The target is phage tail assembly chaperone protein, E, or 41 or 14, from an uncultured Caudovirales phage.

Target sequence: MSRYVRTPSKIFTFDGDTITVTLKPLTALDLAQMSDLSTRAEEVRLMGDVLERNVLSVSGLKDADGNSIDVPTLCREAYFVHLAADIFKSLVELSQPANP

Starting nanobody, numbered sequentially along the chain: DVQLVESGGGLVQPGGSLRLSCAASGRTSGVGVMGWFRQAPGKEREFVVAINLIGNTKDAVSLEGRFTISRDNAKNTVYLQINSLRPEDTAVYYCASTSGLFNLKLLSPSDYAYWGQGTLVTVSS

In silico complex, binder last:
Amino acid sequence: MSRYVRTPSKIFTFDGDTITVTLKPLTALDLAQMSDLSTRAEEVRLMGDVLERNVLSVSGLKDADGNSIDVPTLCREAYFVHLAADIFKSLVELSQPANP
Amino acid sequence: DVQLVESGGGLVQPGGSLRLSCAASGRTSGVGVMGWFRQAPGKEREFVVAINLIGNTKDAVSLEGRFTISRDNAKNTVYLQINSLRPEDTAVYYCASTSGLFNLKLLSPSDYAYWGQGTLVTVSS
């Protein structure tokens, strides 16, 4: 196990499918932007922007025709909002000190 | 649906300390900001403290910093450390959560979608 891997992969379940994403840690600027939000619209926009910058890849997510769903679609489509929120929580965990 | 379960309540002497826990389970994508409220006999449920997803906190000024919240996102659990307990802290303590991720201006019970059953804290006089 490499302690220097900065873009770990994380696994989620969505509608019975296994979803794998590759993440990079949040920047100090990302964290600063989150500390002063006051409306849900601001939160949703920022979550989408932060996810799109910090989710490097997604696999296992398919539409009804079997086509792969890409990162921008994952970050912007309301259908995926719960998955996006779960991924976002993993980004926050990745970016915290090792001692919680 | 989200389930919240509080634990750690009990009987303590004035000046003592207590640590409460609240574990969230179920559809935890609906768990963003988490907080603690309390309800003394005959009173309305009142805000104590909240924590957002990234660890920023907001507490009720009247509690003079005696109440500290922390969270472990990996376990979907928040903790309430209560220090310098006073008889007026006697109440049922409720854990609450909402899907909002960052907003700490959520001071009303109506701002929170999910609630635990409560854990009783009694401070002997």
């Amino acid at each position: 196990m490499s302690r220097y891997v900065r873009t770990p992969s994380k696994i989620f379940t969505f509608d019975g499918d296994t979803i794998t994403v590759t993440l990079k840690p949040l920047t100090a600027l990302d964290l600063a932007q989150m500390s002063d939000l006051s409306t849900r619209a601001e939160e949703v926009r920022l979550m989408g922007d932060v996810l799109e910058r910090n989710v490097l890849s997604v696999s296992g997510l398919k539409d009804a025709d079997g086509n792969s769903i890409d990162v921008p679609t994952l970050c912007r489509e309301a259908y995926f909002v719960h998955l996006a929120a779960d991924i976002f929580k993993s980004l926050v965990e990745l970016s915290q000190p090792a001692n919680p | 649906d989200v389930q919240l379960v509080e634990s750690g309540g009990g009987l303590v002497q004035p000046g003592g300390s207590l640590r409460l826990s609240c574990a969230a389970s179920g559809r935890t994508s609906g768990v963003g900001v988490m907080g603690w409220f309390r309800q003394a006999p005959g009173k309305e449920r009142e805000f104590v403290v909240a924590i957002n997803l990234i660890g920023n906190t907001k507490d009720a000024v009247s509690l003079e910093g005696r109440f500290t919240i922390s969270r472990d996102n990996a376990k979907n659990t928040v903790y309430l450390q209560i220090n310098s307990l006073r008889p007026e802290d006697t109440a049922v303590y409720y854990c609450a959560s909402t899907s909002g991720l960052f907003n700490l201006k959520l001071l009303s019970p109506s701002d929170y979608a999910y609630w635990g059953q409560g854990t009783l804290v009694t401070v002997s006089s």

All structures and outcomes here are predictions, with no binding measurements behind them.

## Candidate 1

Q: Binder Ser29 hydrogen-bonds to target His82, the backbones of binder Leu101 and Phe102 bond to target Glu43, and Phe102 rests against target Met34, Leu37, Glu43 and Phe88. What does S29G+L101K+F102Q do?

A: It gives a poorer predicted binder, so the starting design remains the baseline. No reliable pose emerges. Polar side chains may suit this greasy patch badly, but no mutation can be singled out.

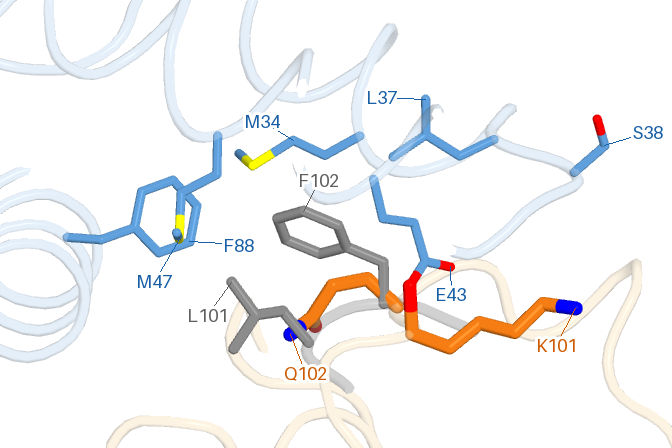
F102Q and L101K near target Met34, Glu43 and Phe88, with old side chains gray, new ones orange and target residues blue. Here and below, any dashes link polar atoms that lie close in one sampled model; some don't hold up in repeat predictions, and the text doesn't count them.

## Candidate 2

Q: Binder Gly30, in CDR1, has no steady target contact. How does G30S fare?

A: Predicted binding is about the same, and the baseline stays. The pose is too uncertain to place the serine.

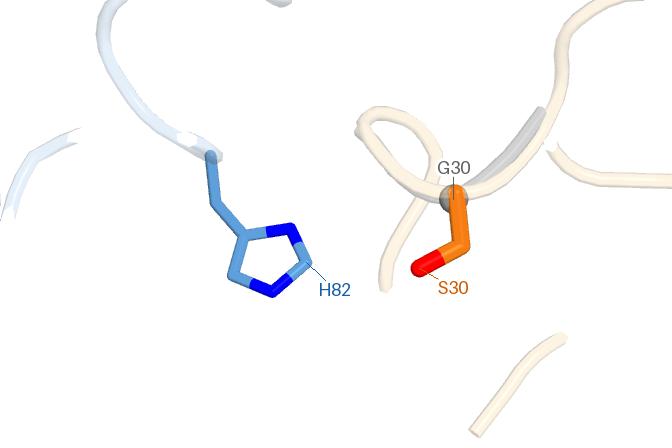
G30S near target His82.

## Candidate 3

Q: Binder Ser99, in CDR3, only grazes target Arg40. What follows from S99F?

A: The candidate is a comparable predicted binder and is not kept. Without a dependable pose, the ring's contacts are unknown.

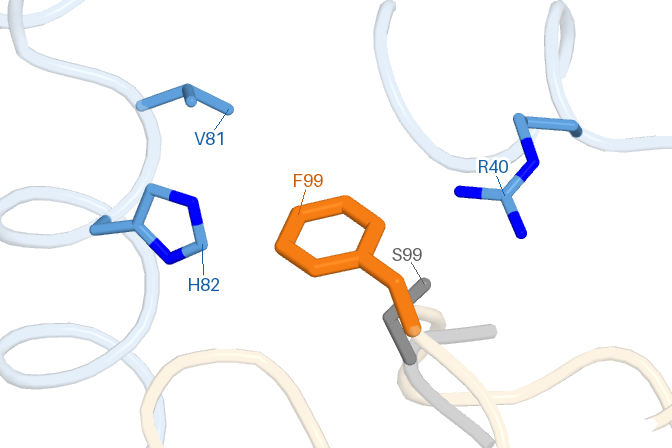
S99F near target Arg40, Val81 and His82.

## Candidate 4

Q: The backbones of binder Thr28 and Leu101 bond to target Lys89 and Glu43, respectively, while CDR2's Leu53 lies against target Phe88, Lys89 and Val92. What about T28P+L53F+L101Y?

A: This is a poorer predicted binder, and the baseline stands. Proline may constrain CDR1, or the rings may crowd the interface, but there is no trustworthy pose to tell.

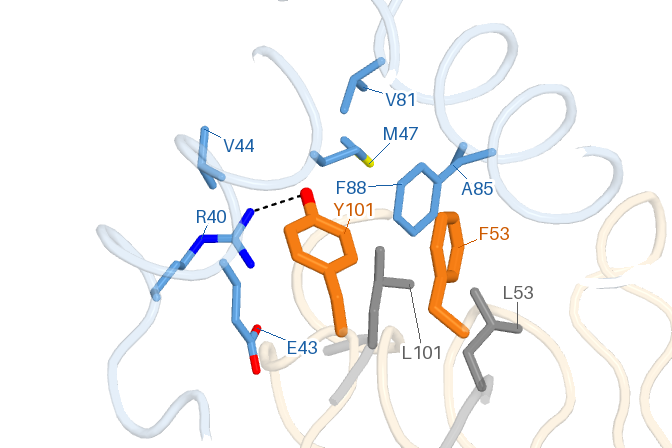
L101Y and L53F near target Glu43, Met47, Ala85 and Phe88.

## Candidate 5

Q: Binder Gly100, in CDR3, brushes target Arg40 and Glu43. What does G100R do?

A: It makes a better predicted binder and becomes the baseline. Arg100 forms a salt bridge with target Glu43, hydrogen-bonds to the backbone of target Leu37 and Ser38, and lies along Thr39 and Arg40. Its long, charged side chain probably reaches partners that glycine cannot, outweighing some contacts lost elsewhere.

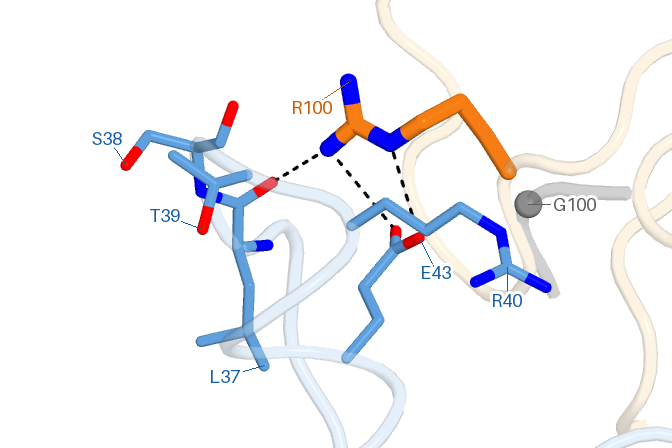
G100R near target Leu37, Ser38, Thr39, Arg40 and Glu43.

## Candidate 6

Q: Binder Ile54 touches target Met34, Phe88 and Val92. In CDR3, Ser99 hydrogen-bonds to target Arg40, Asn103 bonds to target Leu37 and Glu43, and Lys105 grazes target Asp36. How does I54L+S99E+N103D+K105R fare?

A: A better predicted binder results, and all four mutations carry forward. Glu99 forms a salt bridge with target Arg40, Leu54 keeps target Met34 and Phe88, Asp103 keeps its backbone bond to target Glu43, and Arg105 stays peripheral. The charge pair plausibly helps, though it is not tested alone.

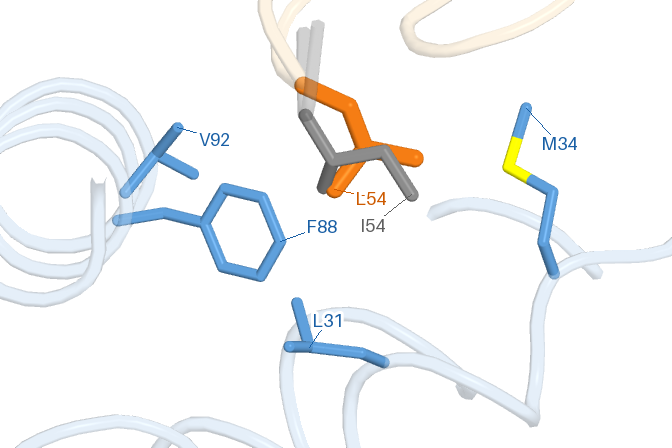
I54L near target Leu31, Met34, Phe88 and Val92.

## Candidate 7

Q: Binder Leu101 sits against target Glu43, Val44 and Met47, while binder Gly30 and Ala113 lack steady contacts. What comes of G30S+L101Y+A113D?

A: The result is a poorer predicted binder and is dropped. Tyr101 reaches target Arg40 and Ala85 but leaves Val44, Ser30 skims target His82, and Asp113 stays clear. The binder's framework loses contacts with target Lys89 and Glu93, which may reflect a less favorable seating.

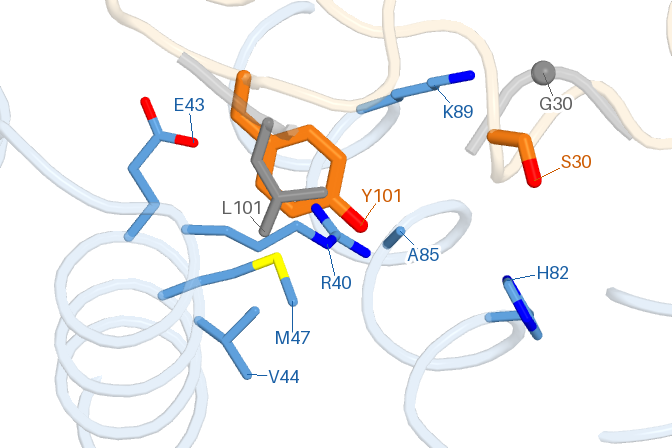
L101Y and G30S near target Glu43, Met47, His82 and Ala85.

## Candidate 8

Q: Binder Thr28 just reaches target His82. What does T28Y change?

A: Predicted binding is essentially level, so the baseline holds. Tyr28 settles against target Val81 and His82, but this extra contact brings no clear gain.

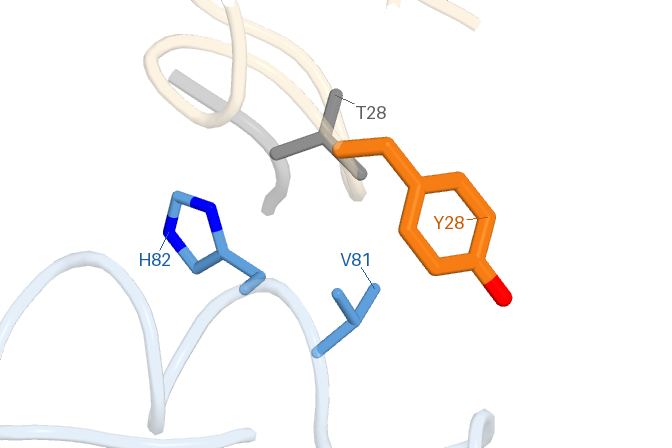
T28Y near target Val81 and His82.

## Candidate 9

Q: Binder Gly30 still has no steady partner. How does G30S fare on the present baseline?

A: Here it yields a poorer predicted binder and is set aside. Ser30 finds no partner either, and binder Asn73 loses its hydrogen bond to target Glu93. Local contacts do not explain this, though glycine's flexibility may matter in this version of the loop.

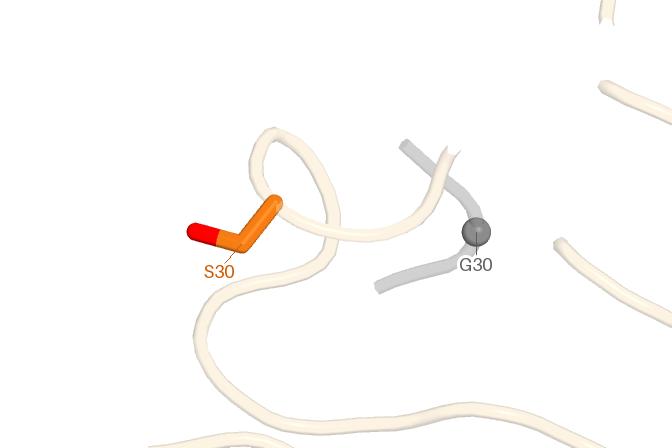
G30S, with the old binder laid onto the new pose and no target residue close enough to draw.

## Candidate 10

Q: Binder Thr28 and Ser29 graze target His82 and Asp86, respectively. Binder Leu54 touches target Met34 and Phe88, and binder Asp103 makes a backbone bond to target Glu43. What about T28V+S29H+L54I+D103N?

A: The baseline stays, as this is a poorer predicted binder. Val28 remains marginal, His29 meets target His82, Ile54 trades target Phe88 for Val92, and Asn103 keeps the bond. Reduced packing on target Phe88, Ala85 and Val44 may contribute.

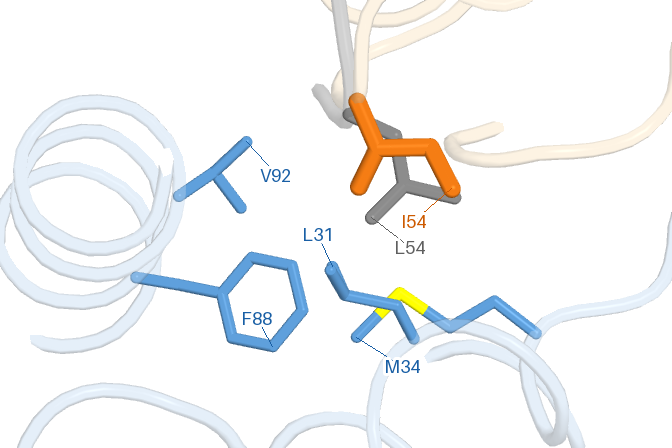
L54I near target Met34, Phe88 and Val92.

## Candidate 11

Q: In CDR1, Thr28 brushes target His82, Val31 leans on it, and Gly30 has no steady contact. What does T28Y+G30S+V31T do?

A: Together they give a better predicted binder, the new baseline. Tyr28 rests on target His82, Thr31 hydrogen-bonds to that histidine and touches target Ala85, and Ser30 grazes target Lys89. Neither T28Y nor G30S helps alone, so the gain probably comes from threonine's hydroxyl or from the combination.

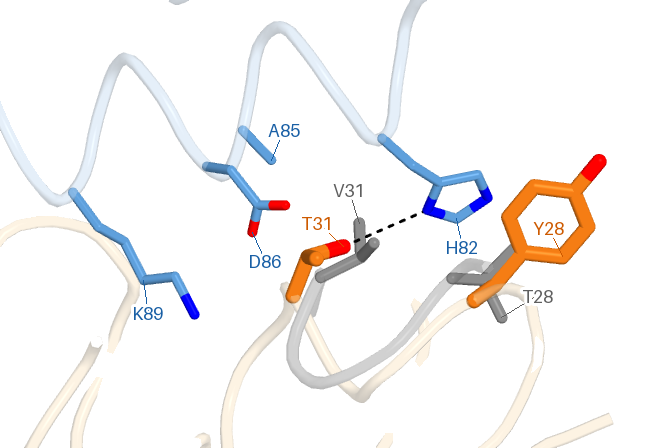
V31T and T28Y near target His82, Ala85, Asp86 and Lys89.

## Candidate 12

Q: Binder Val33 and Ala113 have no steady contacts, and binder Leu101 meets target Glu43, Val44 and Met47. How does V33I+L101Y+A113D fare?

A: It is a better predicted binder and takes over as baseline. Tyr101 spans target Glu43, Val44, Val81 and Ala85, while Ile33 and Asp113 stay off the interface. Binder Tyr28 gains target Phe14, and binder Ser30 engages target Asp86 and Lys89. Since L101Y and A113D also appear in candidate 7, their value seems to depend on CDR1.

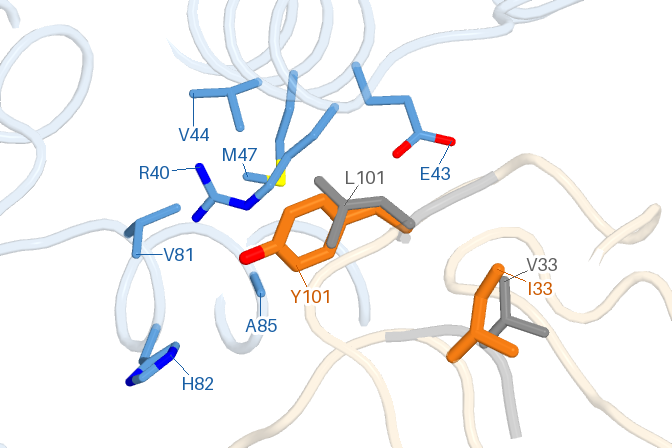
L101Y and V33I, with target Glu43, Val44, Val81 and Ala85.

## Candidate 13

Q: Binder Ser29 hydrogen-bonds to target Asp86. Binder Leu54 and Phe102 share target Met34 and Phe88, and Phe102 also touches target Leu37, Glu43 and Met47. What follows from S29E+L54I+F102Y?

A: This far poorer predicted binder is discarded. Glu29 puts a negative charge beside target Asp86, Ile54 swaps target Met34 for Val92, and Tyr102 loses target Met47 and Phe88. Binder Ser30 also loses hydrogen bonds. Charge repulsion and a hydroxyl in a hydrophobic site are both plausible causes.

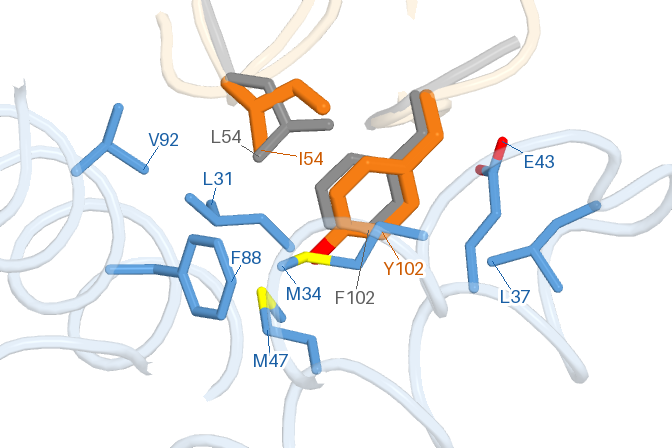
F102Y and L54I near target Met34, Met47, Phe88 and Val92.

## Candidate 14

Q: Binder Leu107, in CDR3, makes no lasting target contact. What does L107T do?

A: It leaves predicted binding about unchanged and is not adopted. Thr107 also stays off the target, which probably explains the indifference.

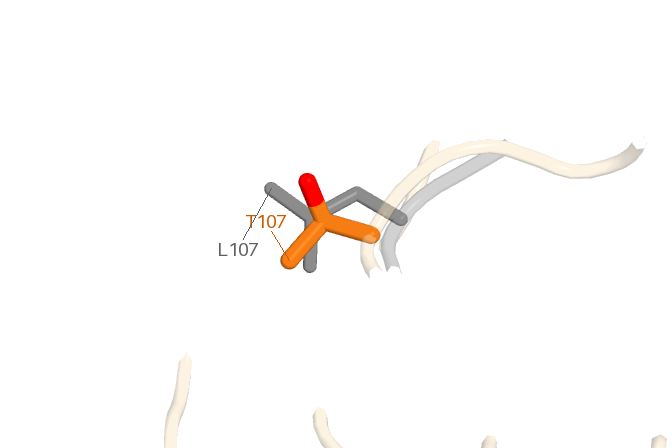
L107T, with no target residue close enough to draw.

## Candidate 15

Q: Binder Ser30 bonds to target Asp86 and Lys89, and binder Thr31 now only skims Lys89. Binder Leu54 touches target Met34 and Phe88, while binder Tyr101 reaches target Val81 and Ala85. What about S30G+T31V+L54V+Y101L?

A: It is a poorer predicted binder, leaving the baseline in place. Gly30 has only a backbone bond to target Lys89, and Leu101 exchanges target Val81 and Ala85 for Met47. Val31 meets target His82 and Ala85, and Val54 keeps leucine's partners. Losing the serine's bonds and the tyrosine's reach may account for the decline.

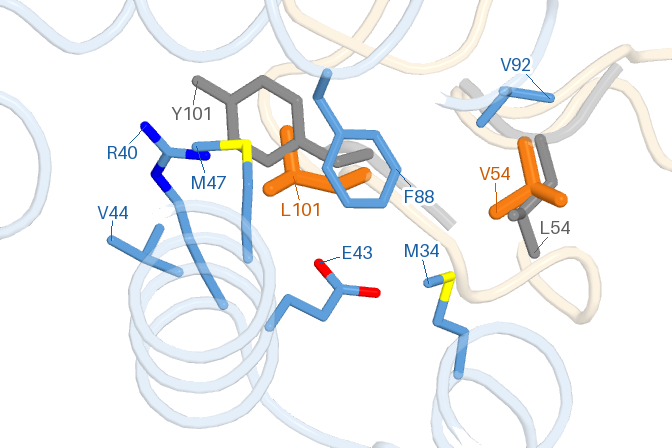
Y101L and L54V near target Met34, Val44, Met47 and Phe88.

## Candidate 16

Q: Binder Leu54 covers target Met34 and Phe88, binder Glu99 bonds to target Arg40 and His82, and binder Tyr101 bridges target Val44 and Val81. How does L54E+E99Y+Y101L fare?

A: The outcome is a far poorer predicted binder, which is not kept. No pose is reliable, but placing a charge on a hydrophobic patch and removing a salt bridge could each be costly.

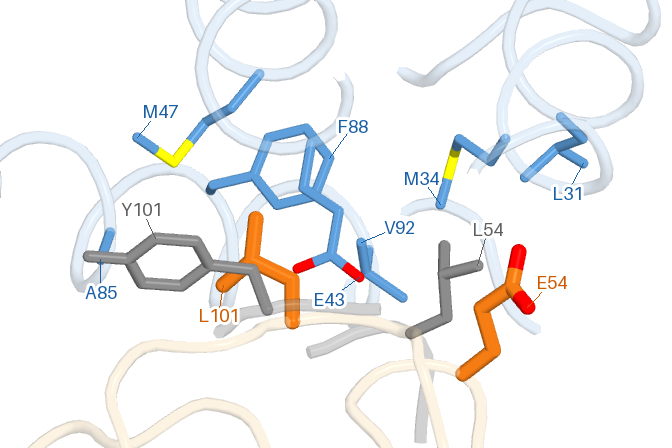
Y101L and L54E near target Met34, Glu43, Met47 and Phe88.

## Candidate 17

Q: Binder Arg100 forms a salt bridge with target Glu43 and bonds to the backbone of target Ser38. What does R100K do?

A: It produces a far poorer predicted binder, so arginine stays. Lys100 keeps the Ser38 bond and the packing but loses the salt bridge, and binder Ser30 loses side-chain bonds to target Asp86 and Lys89. Positive charge alone seems insufficient: arginine's longer reach and broad head probably let it hold both partners.

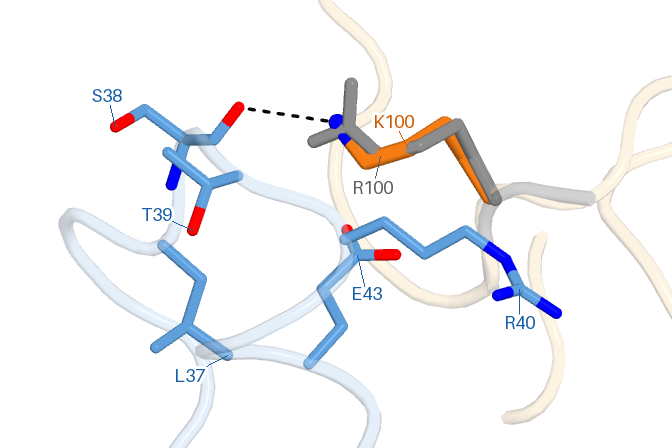
R100K near target Ser38, Thr39, Arg40 and Glu43.

## Candidate 18

Q: Binder Leu53 nestles against target Ala85, Phe88 and Lys89. What comes of L53T?

A: The candidate is a poorer predicted binder, and leucine remains. Thr53 no longer reaches target Ala85, binder Asn73 loses target Glu93, and binder Arg71 sits near the like charge of target Lys89. The shorter, more polar side chain probably fills this site less well.

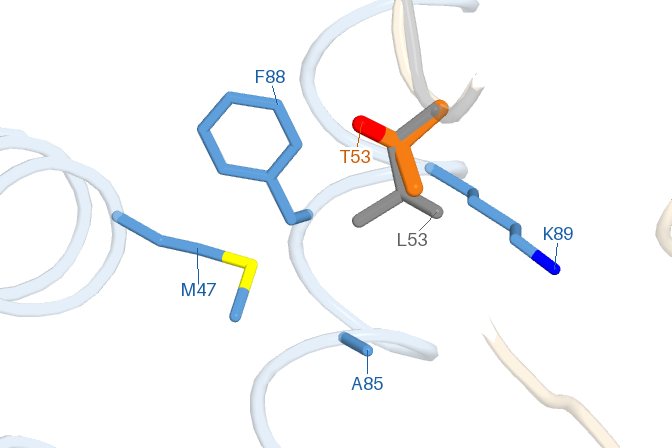
L53T near target Ala85, Phe88 and Lys89.

## Candidate 19

Q: Binder Leu53 touches target Ala85, Phe88 and Lys89, binder Glu99 pairs with target Arg40, and binder Arg105 skims target Asp36 to Ser38. What about L53V+E99T+R105T?

A: A poorer predicted binder results, and the baseline holds. Val53 loses target Ala85, Thr99 keeps its backbone bond to target Arg40 without the salt bridge, and Thr105 has no steady contact. Either of the first two losses could contribute.

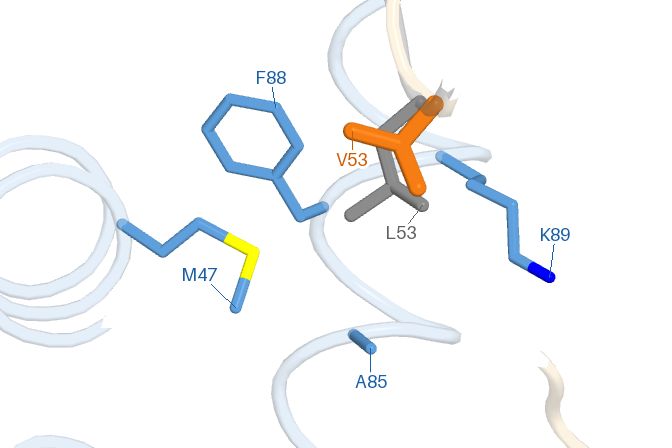
L53V near target Met47, Ala85, Phe88 and Lys89.

## What the target wants

The best design is candidate 12, a far better predicted binder than the start, carrying T28Y+G30S+V31T+V33I+I54L+S99E+G100R+L101Y+N103D+K105R+A113D.

Final sequence: DVQLVESGGGLVQPGGSLRLSCAASGRYSSTGIMGWFRQAPGKEREFVVAINLLGNTKDAVSLEGRFTISRDNAKNTVYLQINSLRPEDTAVYYCASTERYFDLRLLSPSDYDYWGQGTLVTVSS

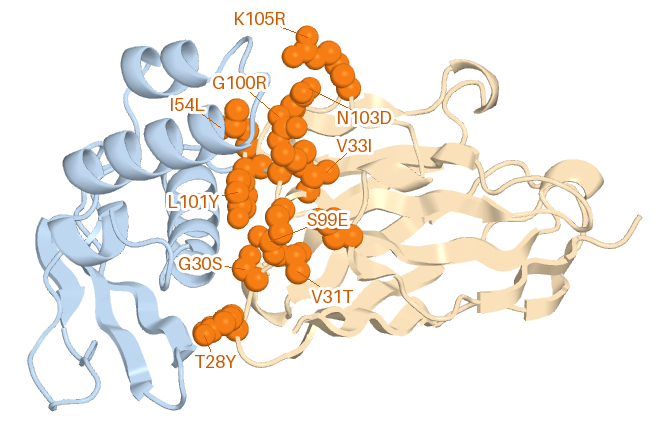
The final complex, with the target pale blue, the binder pale orange and side chains that differ from the start as orange spheres.

The predictions favor a CDR3 that complements the target's charges. Arginine at binder position 100, facing target Glu43, has the clearest support, while glutamate at 99, facing target Arg40, is supported only in combinations. The backbone of binder residues 101 to 103 also holds target Glu43.

Beside these charges, the predictions favor hydrophobic packing: binder Leu53, Leu54 and Phe102 around target Phe88, and, given a suitable CDR1, binder Tyr101 across target Val44, Val81 and Ala85. In CDR1 they favor a combination of Tyr28 against target Phe14 and His82 with small hydroxyl side chains at 29 to 31, near target Asp86 and Lys89. Framework Arg71 and Asn73 add contacts with target Lys89 and Glu93.

Single mutations argue against lysine at binder position 100 and threonine at 53. Grouped mutations suggest, less firmly, avoiding acids at 29 or 54, polar groups at 102 and loss of the acid at 99.